Side-chain swaps in a nanobody against a plasmid stabilization system protein

The target is a plasmid stabilization system protein from Methanococcaceae.

Target sequence: MKKIRVILSPDAFDVYNYLKNNLNYKQNNSLFNAINDKVKILKSNVHYGDAISKRLIPKEYINNYGISNLFRVELPQFWRMLYTITNYGINIIVVILDILDHKKYNKKFGYKTK

Starting nanobody, numbered sequentially along the chain: EVQLLESGGGEVQPGGSLRLSCAASGFTFSGFFMHWYRQAPGKQREWVSTILFTGATLYAESVKGRFTISRDNAKNTLYLQMSSLRAEDTAVYYCARSDEDEFPSLVWGQGTLVTVKP

In silico complex, binder last:
């Protein structure tokens, strides 16, 4: 039986901890709760996010992480959570690569949308 | 029982080199991202480097070009080769992996002290 694990990249971990430590701000609280809700969903359905076409995957992710797939989950306030799925033995591993605001998301992908 | 045991710390002169090791047991080592973190006196623990199951490596800007993370899955061992060491690299260095039971927590080793003498 396959086991699903969800882990954060260092960049995603930094964003998550920032939000966790700044919950007094209503916008951060909303994002933090949404991230946790989406992680619960991913633990039961790794294909929940929108698949990004392989040719549109930013080269940075391929070069830094060696990935062959990328998925996007929408969060409140036009934020996005980007993740990849890989198999390792009996494990299915969801790696959350980035948690990005709208501006950072567009910068990461706008270069590829010609 | 998950165990991470760091070794290889010690005193070194500026510009010197050290190799840290982290012996892992109690889990399928090859199935995890492995990390190095460090904590200097009076500072928060900070990320140093990560190695993926694919072998891909990531580094904090402060150590790029000077530190090399690697893993030996057959020996269940994580390494950090440190070179061109500076006084600001003085810290306790920790090996870490993700916690399976408490997202997004990390499981930590005991740490090994690296001191770069001024």
């Amino acid at each position: 039986m396959k086991k699903i694990r969800v882990i954060l990249s260092p960049d995603a971990f930094d964003v998550y901890n920032y939000l966790k430590n700044n919950l007094n701000y209503k916008q951060n609280n909303s994002l933090f709760n949404a991230i946790n809700d989406k992680v619960k969903i991913l633990k039961s359905n790794v294909h929940y996010g929108d698949a990004i076409s392989k040719r549109l995957i930013p080269k940075e992710y391929i070069n830094n992480y060696g990935i062959s797939n990328l998925f996007r989950v929408e969060l409140p306030q036009f934020w996005r959570m980007l993740y990849t799925i890989t198999n390792y033995g009996i494990n299915i591993i969801v790696v959350i690569l980035d948690i990005l605001d709208h501006k950072k998301y567009n910068k990461k992908f706008g270069y590829k949308t010609k | 029982e998950v165990q991470l045991l760091e070794s290889g710390g010690g005193e070194v002169q500026p510009g010197g080199s050290l190799r840290l090791s982290c012996a892992a047991s109690g889990f399928t080592f090859s199935g995890f991202f492995m990390h190095w973190y460090r904590q200097a006196p009076g500072k928060q623990r900070e990320w140093v480097s990560t190695i993926l199951f694919t072998g891909a490596t990531l580094y904090a800007e402060s150590v790029k070009g000077r530190f090399t993370i690697s893993r030996d899955n057959a020996k269940n061992t994580l390494y950090l080769q440190m070179s061109s060491l500076r006084a600001e690299d003085t810290a306790v260095y920790y090996c870490a992996r993700s916690d399976e039971d408490e997202f997004p927590s990390l499981v930590w080793g005991q740490g090994t002290l690296v001191t770069v003498k001024p």

All structures and binding effects described here are predicted by computation, and none has been measured in a laboratory.

Round 1. F53L, in CDR2, is a large predicted loss for binding. In the starting nanobody, Phe53 rests against Thr86, Tyr88 and Ile93 on the target's strands. Leucine is still hydrophobic but lacks the broad, flat ring that probably covers this patch, and the variant cannot be placed on the target with confidence. The starting sequence remains the working design.

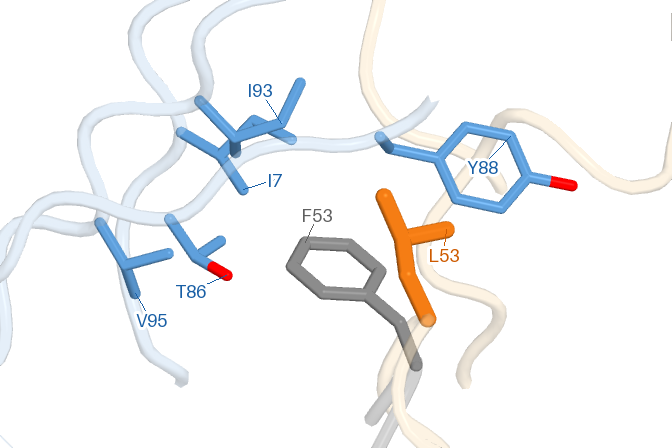
The F53L swap, with the old side chain in gray, the new one in orange, and target residues Ile7, Thr86, Tyr88, Ile93 and Val95 in blue. These views use one predicted model apiece and draw its polar contacts as dashes; the text follows the consensus of the predictions, so the two can differ.

Round 2. The F33K mutant is expected to bind the target far less avidly than the working design. Phe33 of CDR1 lies against the target's Ile7 and Val95, both nonpolar strand residues. With lysine, no reliable binding arrangement emerges, plausibly because its charged tip would have to shed water against a surface that offers nothing in return. Phe33 stays.

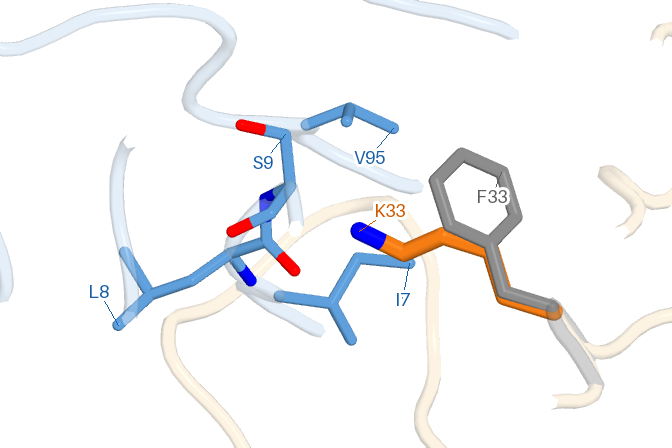
F33K, laid onto the working design's pose, with target residues Ile7, Leu8, Ser9 and Val95.

Round 3. The call for G31R is that predicted binding is down. Gly31 of CDR1 uses its backbone to hydrogen-bond with the target's Arg5. An arginine here could crowd that contact or repel the like charge, although the variant's placement is too uncertain to tell which. The glycine is kept.

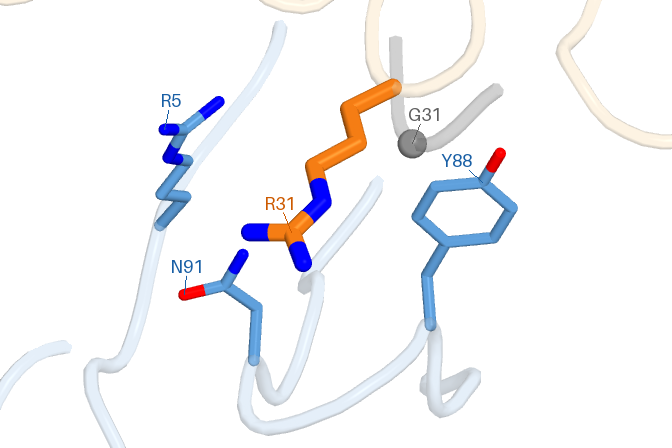
G31R, shown with target residues Arg5, Tyr88 and Asn91.

Round 4. By the model's reckoning, the T54I variant is a weaker binder than the working design. Thr54 in CDR2 has no consistent contact with the target, and the isoleucine variant yields no trustworthy complex, so the contacts do not explain the loss. The small, polar threonine may simply suit the loop better, and it stays.

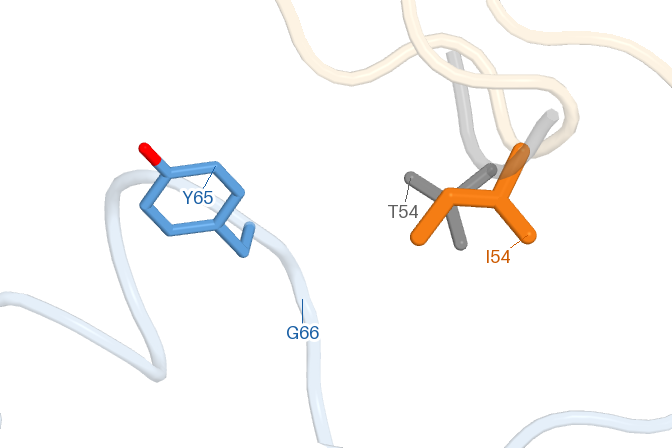
T54I, superimposed on the working design's pose, with target residues Tyr65 and Gly66.

Round 5. For the change F33V, the computed verdict is destabilizing for binding. Valine matches the nonpolar character of the target's Ile7 and Val95, but it is much shorter than the phenylalanine that touches them, and the bound position becomes doubtful. Taken with the lysine result, this suggests that position 33 needs bulk as well as hydrophobicity. The swap is dropped.

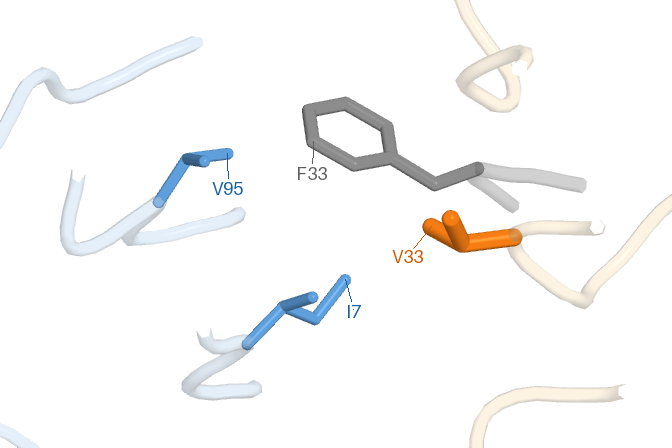
F33V, shown with target residues Ile7 and Val95.

Round 6. L52N is a predicted loss for binding. Leu52 of CDR2 leans on Tyr65, in one of the target's helices. Asparagine has a similar branched outline but ends in a polar amide, probably a poorer partner for the tyrosine ring, and the variant finds no convincing fit. The working design keeps Leu52.

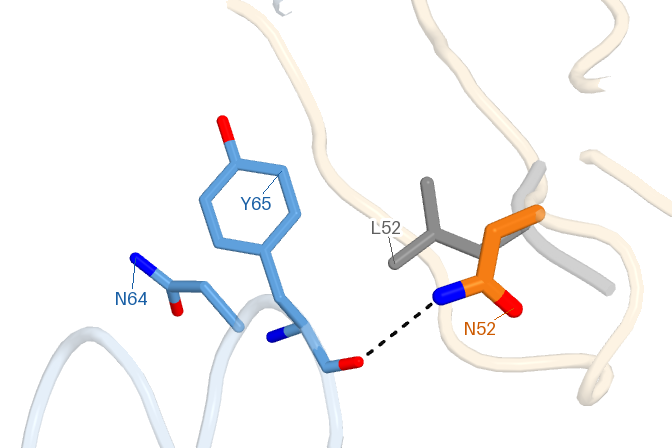
L52N beside target residues Asn64 and Tyr65.

Round 7. The E100S mutant should, by prediction, bind less avidly than the working design. Glu100 in CDR3 lies along the target's Arg5 and forms a salt bridge with it. Serine has neither the length nor the charge to do the same, which may be why the complex is no longer well defined. Glu100 is retained.

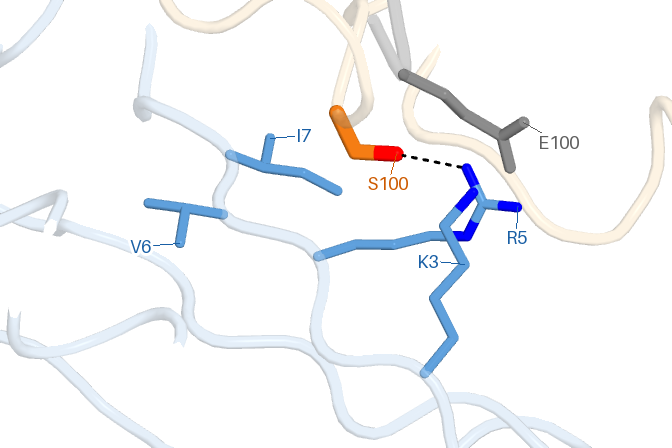
E100S, shown with target residues Lys3, Arg5, Val6 and Ile7.

Round 8. For F53I, the call is that modelled binding is down. The nanobody gives up the ring that meets the target's Thr86, Tyr88 and Ile93, and no dependable structure shows what isoleucine does instead. With both leucine and isoleucine falling short, this patch appears to prefer an aromatic face to a branched aliphatic group. Phe53 stays.

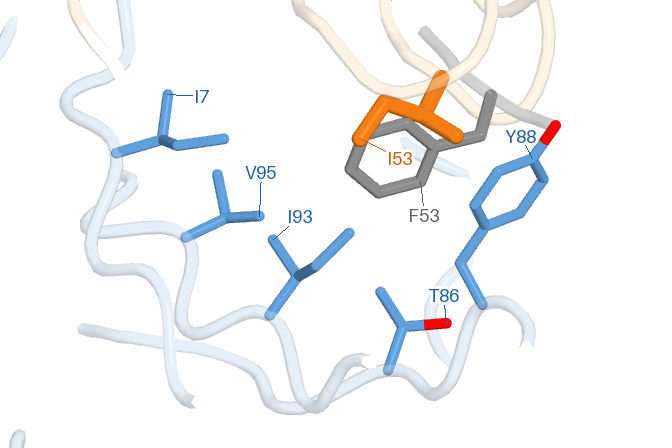
F53I among target residues Ile7, Thr86, Tyr88, Ile93 and Val95.

Round 9. The model reckons the L106I variant a much weaker binder than the working design. Leu106 of CDR3 touches Phe13 on a target helix, whereas the variant has no clear bound orientation. Isoleucine has the same atoms but branches next to the backbone, which might disturb the loop or its approach to the ring. The contacts alone do not account for so large an effect, and the leucine is kept.

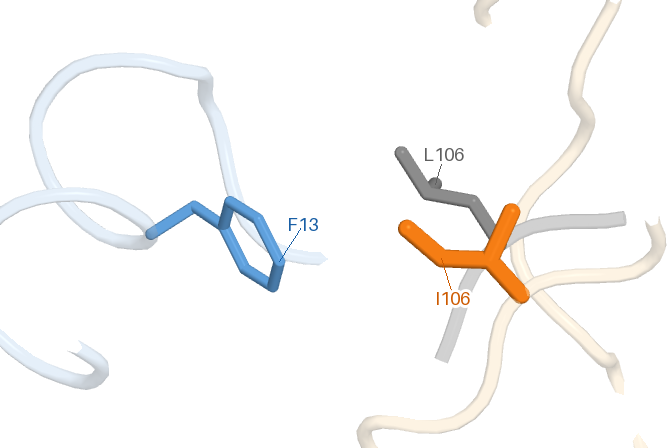
L106I beside target residue Phe13.

Round 10. F33W is a large predicted gain for binding. Tryptophan keeps the contacts that phenylalanine makes with the target's Ile7 and Val95 and also reaches its Tyr65. Elsewhere, the nanobody's framework residue Tyr37 comes to rest on the target's Phe13. The larger ring seems to span the space between the target's strands and the Tyr65 helix, in keeping with the poor showing of short valine and charged lysine. F33W enters the working design.

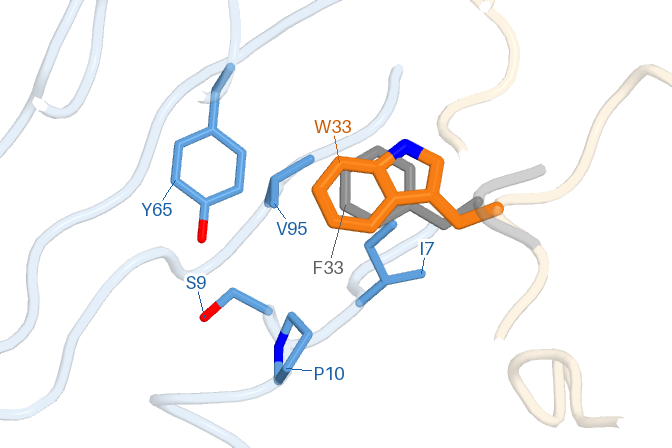
F33W among target residues Ile7, Ser9, Pro10, Tyr65 and Val95.

Round 11. The S105A mutant is expected to bind about as well as the working design. Neither serine nor alanine at this CDR3 position holds a lasting contact with the target, so the hydroxyl group appears to be dispensable. With no advantage in the swap, Ser105 remains.

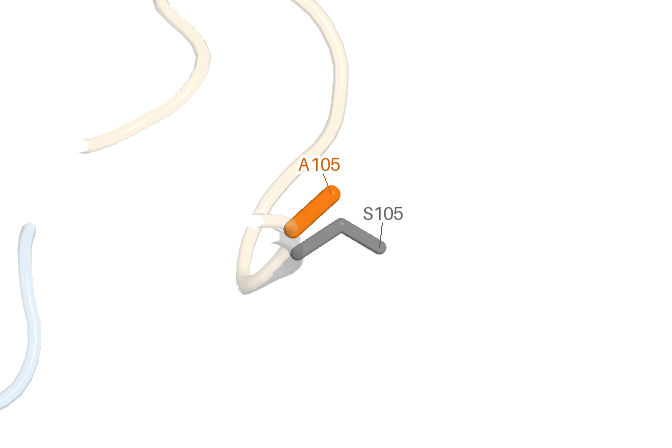
S105A, with no target residue near enough to be drawn.

Round 12. The call for A56R is that predicted binding is up. Ala56 in CDR2 only grazes the target's Asn64. Arginine extends farther, hydrogen-bonding to the backbone of the target's Asn63 and lying against its Tyr65 and Gly66, where a helix gives way to a loop. Helix ends often expose carbonyl oxygens, so a long hydrogen-bond donor is probably well suited here even without an acidic partner. A56R is carried forward alongside F33W.

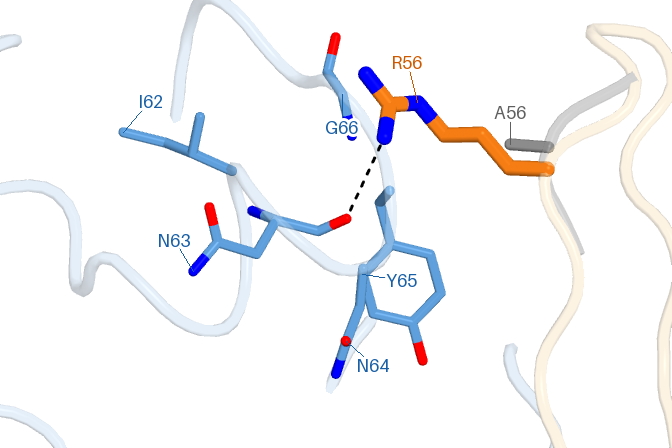
A56R, shown with target residues Ile62, Asn63, Asn64, Tyr65 and Gly66.

Round 13. By the model's reckoning, the P104G variant is a stronger binder than the working design. Pro104 in CDR3 sits against the target's Leu8 and Tyr16, and glycine trades that packing for a backbone hydrogen bond to the target's Asn17. Along the same loop, Glu102 gains a salt bridge with the target's Lys20, while Ser98 loses touch with the target's Ile7. Proline restricts the backbone and has no amide hydrogen, so its removal may let CDR3 settle more favorably along the helix. P104G joins the working design.

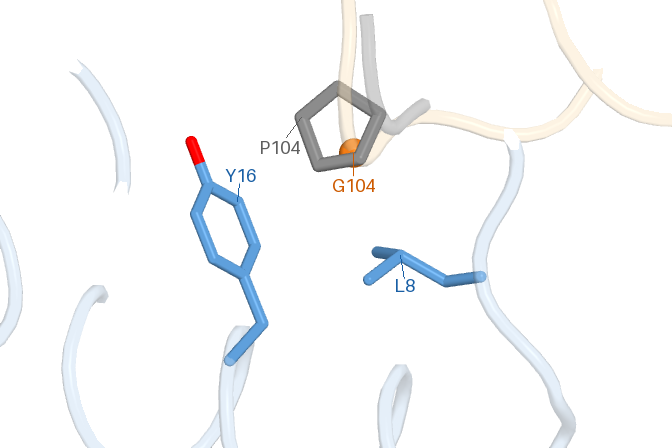
P104G beside target residues Leu8 and Tyr16.

Round 14. For the change L52Y, the computed verdict is strongly destabilizing for binding. Tyrosine touches the target's Tyr65 just as leucine does, so the contacts offer no direct explanation. One possibility is crowding, since the nanobody's Trp33, Arg56 and Leu58 also gather around that residue. Together with the asparagine result, this points to a need for a nonpolar side chain of moderate size. Leu52 stays.

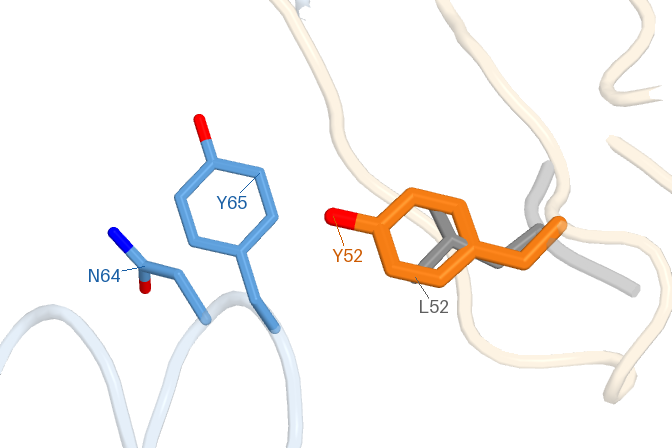
L52Y, shown with target residues Asn64 and Tyr65.

Round 15. S30D is predicted to be roughly binding-neutral. Ser30 in CDR1 hydrogen-bonds to the target's Tyr88 through both backbone and side chain. Aspartate preserves these bonds and adds some packing against the tyrosine, without evident benefit. Either small polar residue seems able to serve, and the working design keeps serine.

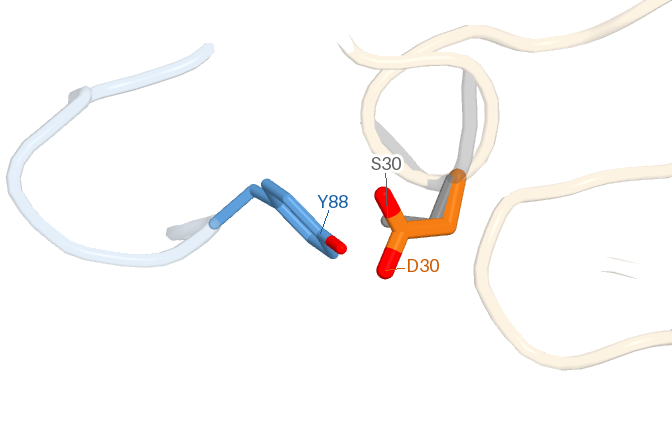
S30D beside target residue Tyr88.

Round 16. The E102T mutant is expected to bind much as the working design does. The swap removes the salt bridge between CDR3 and the target's Lys20, and threonine makes no regular contact in its place. Surface ion pairs often contribute little because water solvates the separated charges well, which may be the case here. The result also suggests that this bridge is not the main source of the predicted gain from P104G. Glu102 remains.

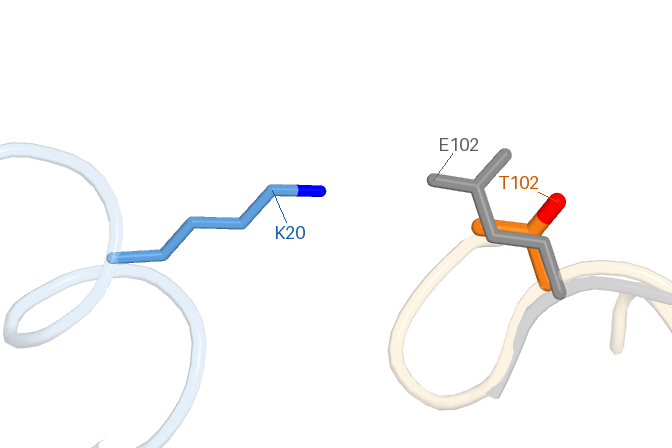
E102T beside target residue Lys20.

Round 17. For F32Y, the call is that modelled binding is essentially flat. Either ring at this CDR1 position lies against the target's Arg5, so the added hydroxyl seems to matter little. The working design by now also has a salt bridge from its Glu100 to the target's Lys3, which the variant loses at no apparent net cost. Phe32 is kept.

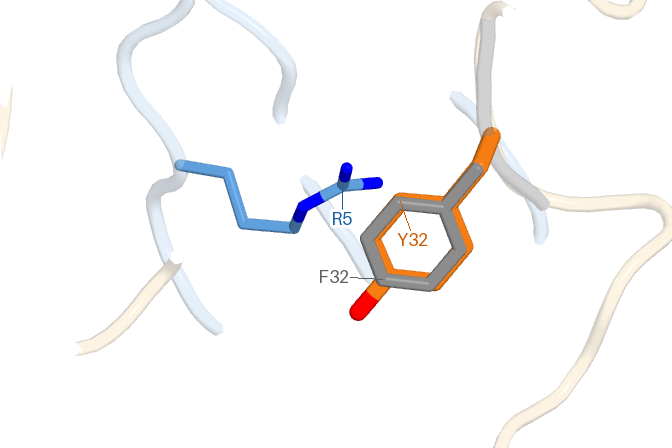
F32Y, shown with target residue Arg5.

Round 18. The model rates the L106W variant about as good a binder as the working design. Tryptophan keeps leucine's contact with the target's Phe13 and reaches its Leu8 as well. The nanobody's His35 and Thr50 now meet the target's Pro10, and its Tyr37 leaves Phe13 to hydrogen-bond with the target's Asp14. Meanwhile, Glu100 of CDR3 loses its salt bridges to the target's Lys3 and Arg5, so gains and losses may cancel. Since tryptophan is tolerated where isoleucine is not, branching near the backbone may matter more than size, though the two swaps are made in different working designs. Leu106 stays.

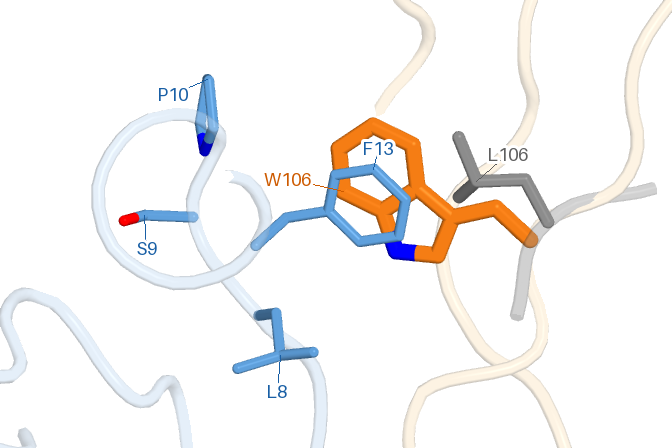
L106W among target residues Leu8, Ser9, Pro10 and Phe13.

The highest-ranked design of the series carries F33W, A56R and P104G. It has a confidently modelled interface and is predicted to bind far better than the starting nanobody.

Final sequence: EVQLLESGGGEVQPGGSLRLSCAASGFTFSGFWMHWYRQAPGKQREWVSTILFTGRTLYAESVKGRFTISRDNAKNTLYLQMSSLRAEDTAVYYCARSDEDEFGSLVWGQGTLVTVKP

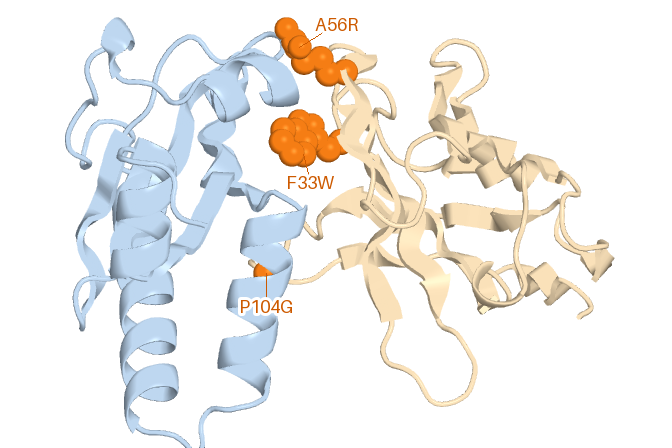
The whole final complex, with the target in pale blue, the nanobody in pale orange, and the side chains that differ from the start as orange spheres.

The predictions favor a binder that covers the target's nonpolar strand surface with aromatic rings. Tryptophan is the best residue tried at position 33, where in the final complex it meets the target's Ile7, Ser9, Tyr65 and Val95. Phenylalanine is preferred at 53, against the target's Thr86, Tyr88 and Ile93. The nanobody's Phe103 nestles among the target's Val6, Leu8, Tyr16, Val39 and Ile96, and framework residues Tyr37, Trp47 and Leu58 add further packing, although no swap tests these positions.

Around the target's Tyr65, the predictions favor leucine at binder position 52, threonine over isoleucine at 54, and an arginine at 56 that can reach the target's backbone. Glycine is preferred at 31 and 104, where the nanobody's own backbone makes the hydrogen bonds. Glutamate at 100, facing the target's Arg5, does better than serine, and position 106 accepts leucine or tryptophan against the target's Phe13. Positions 30, 32, 102 and 105 tolerate the swaps tried without benefiting from them.

The changes to avoid, as modelled, are lysine or a small side chain at 33, aliphatic replacements for the ring at 53, a polar amide or bulky ring at 52, arginine at 31 and isoleucine at 106. Hydrophobicity alone does not appear to satisfy this target, whose predicted preferences depend on the shape and reach of each side chain.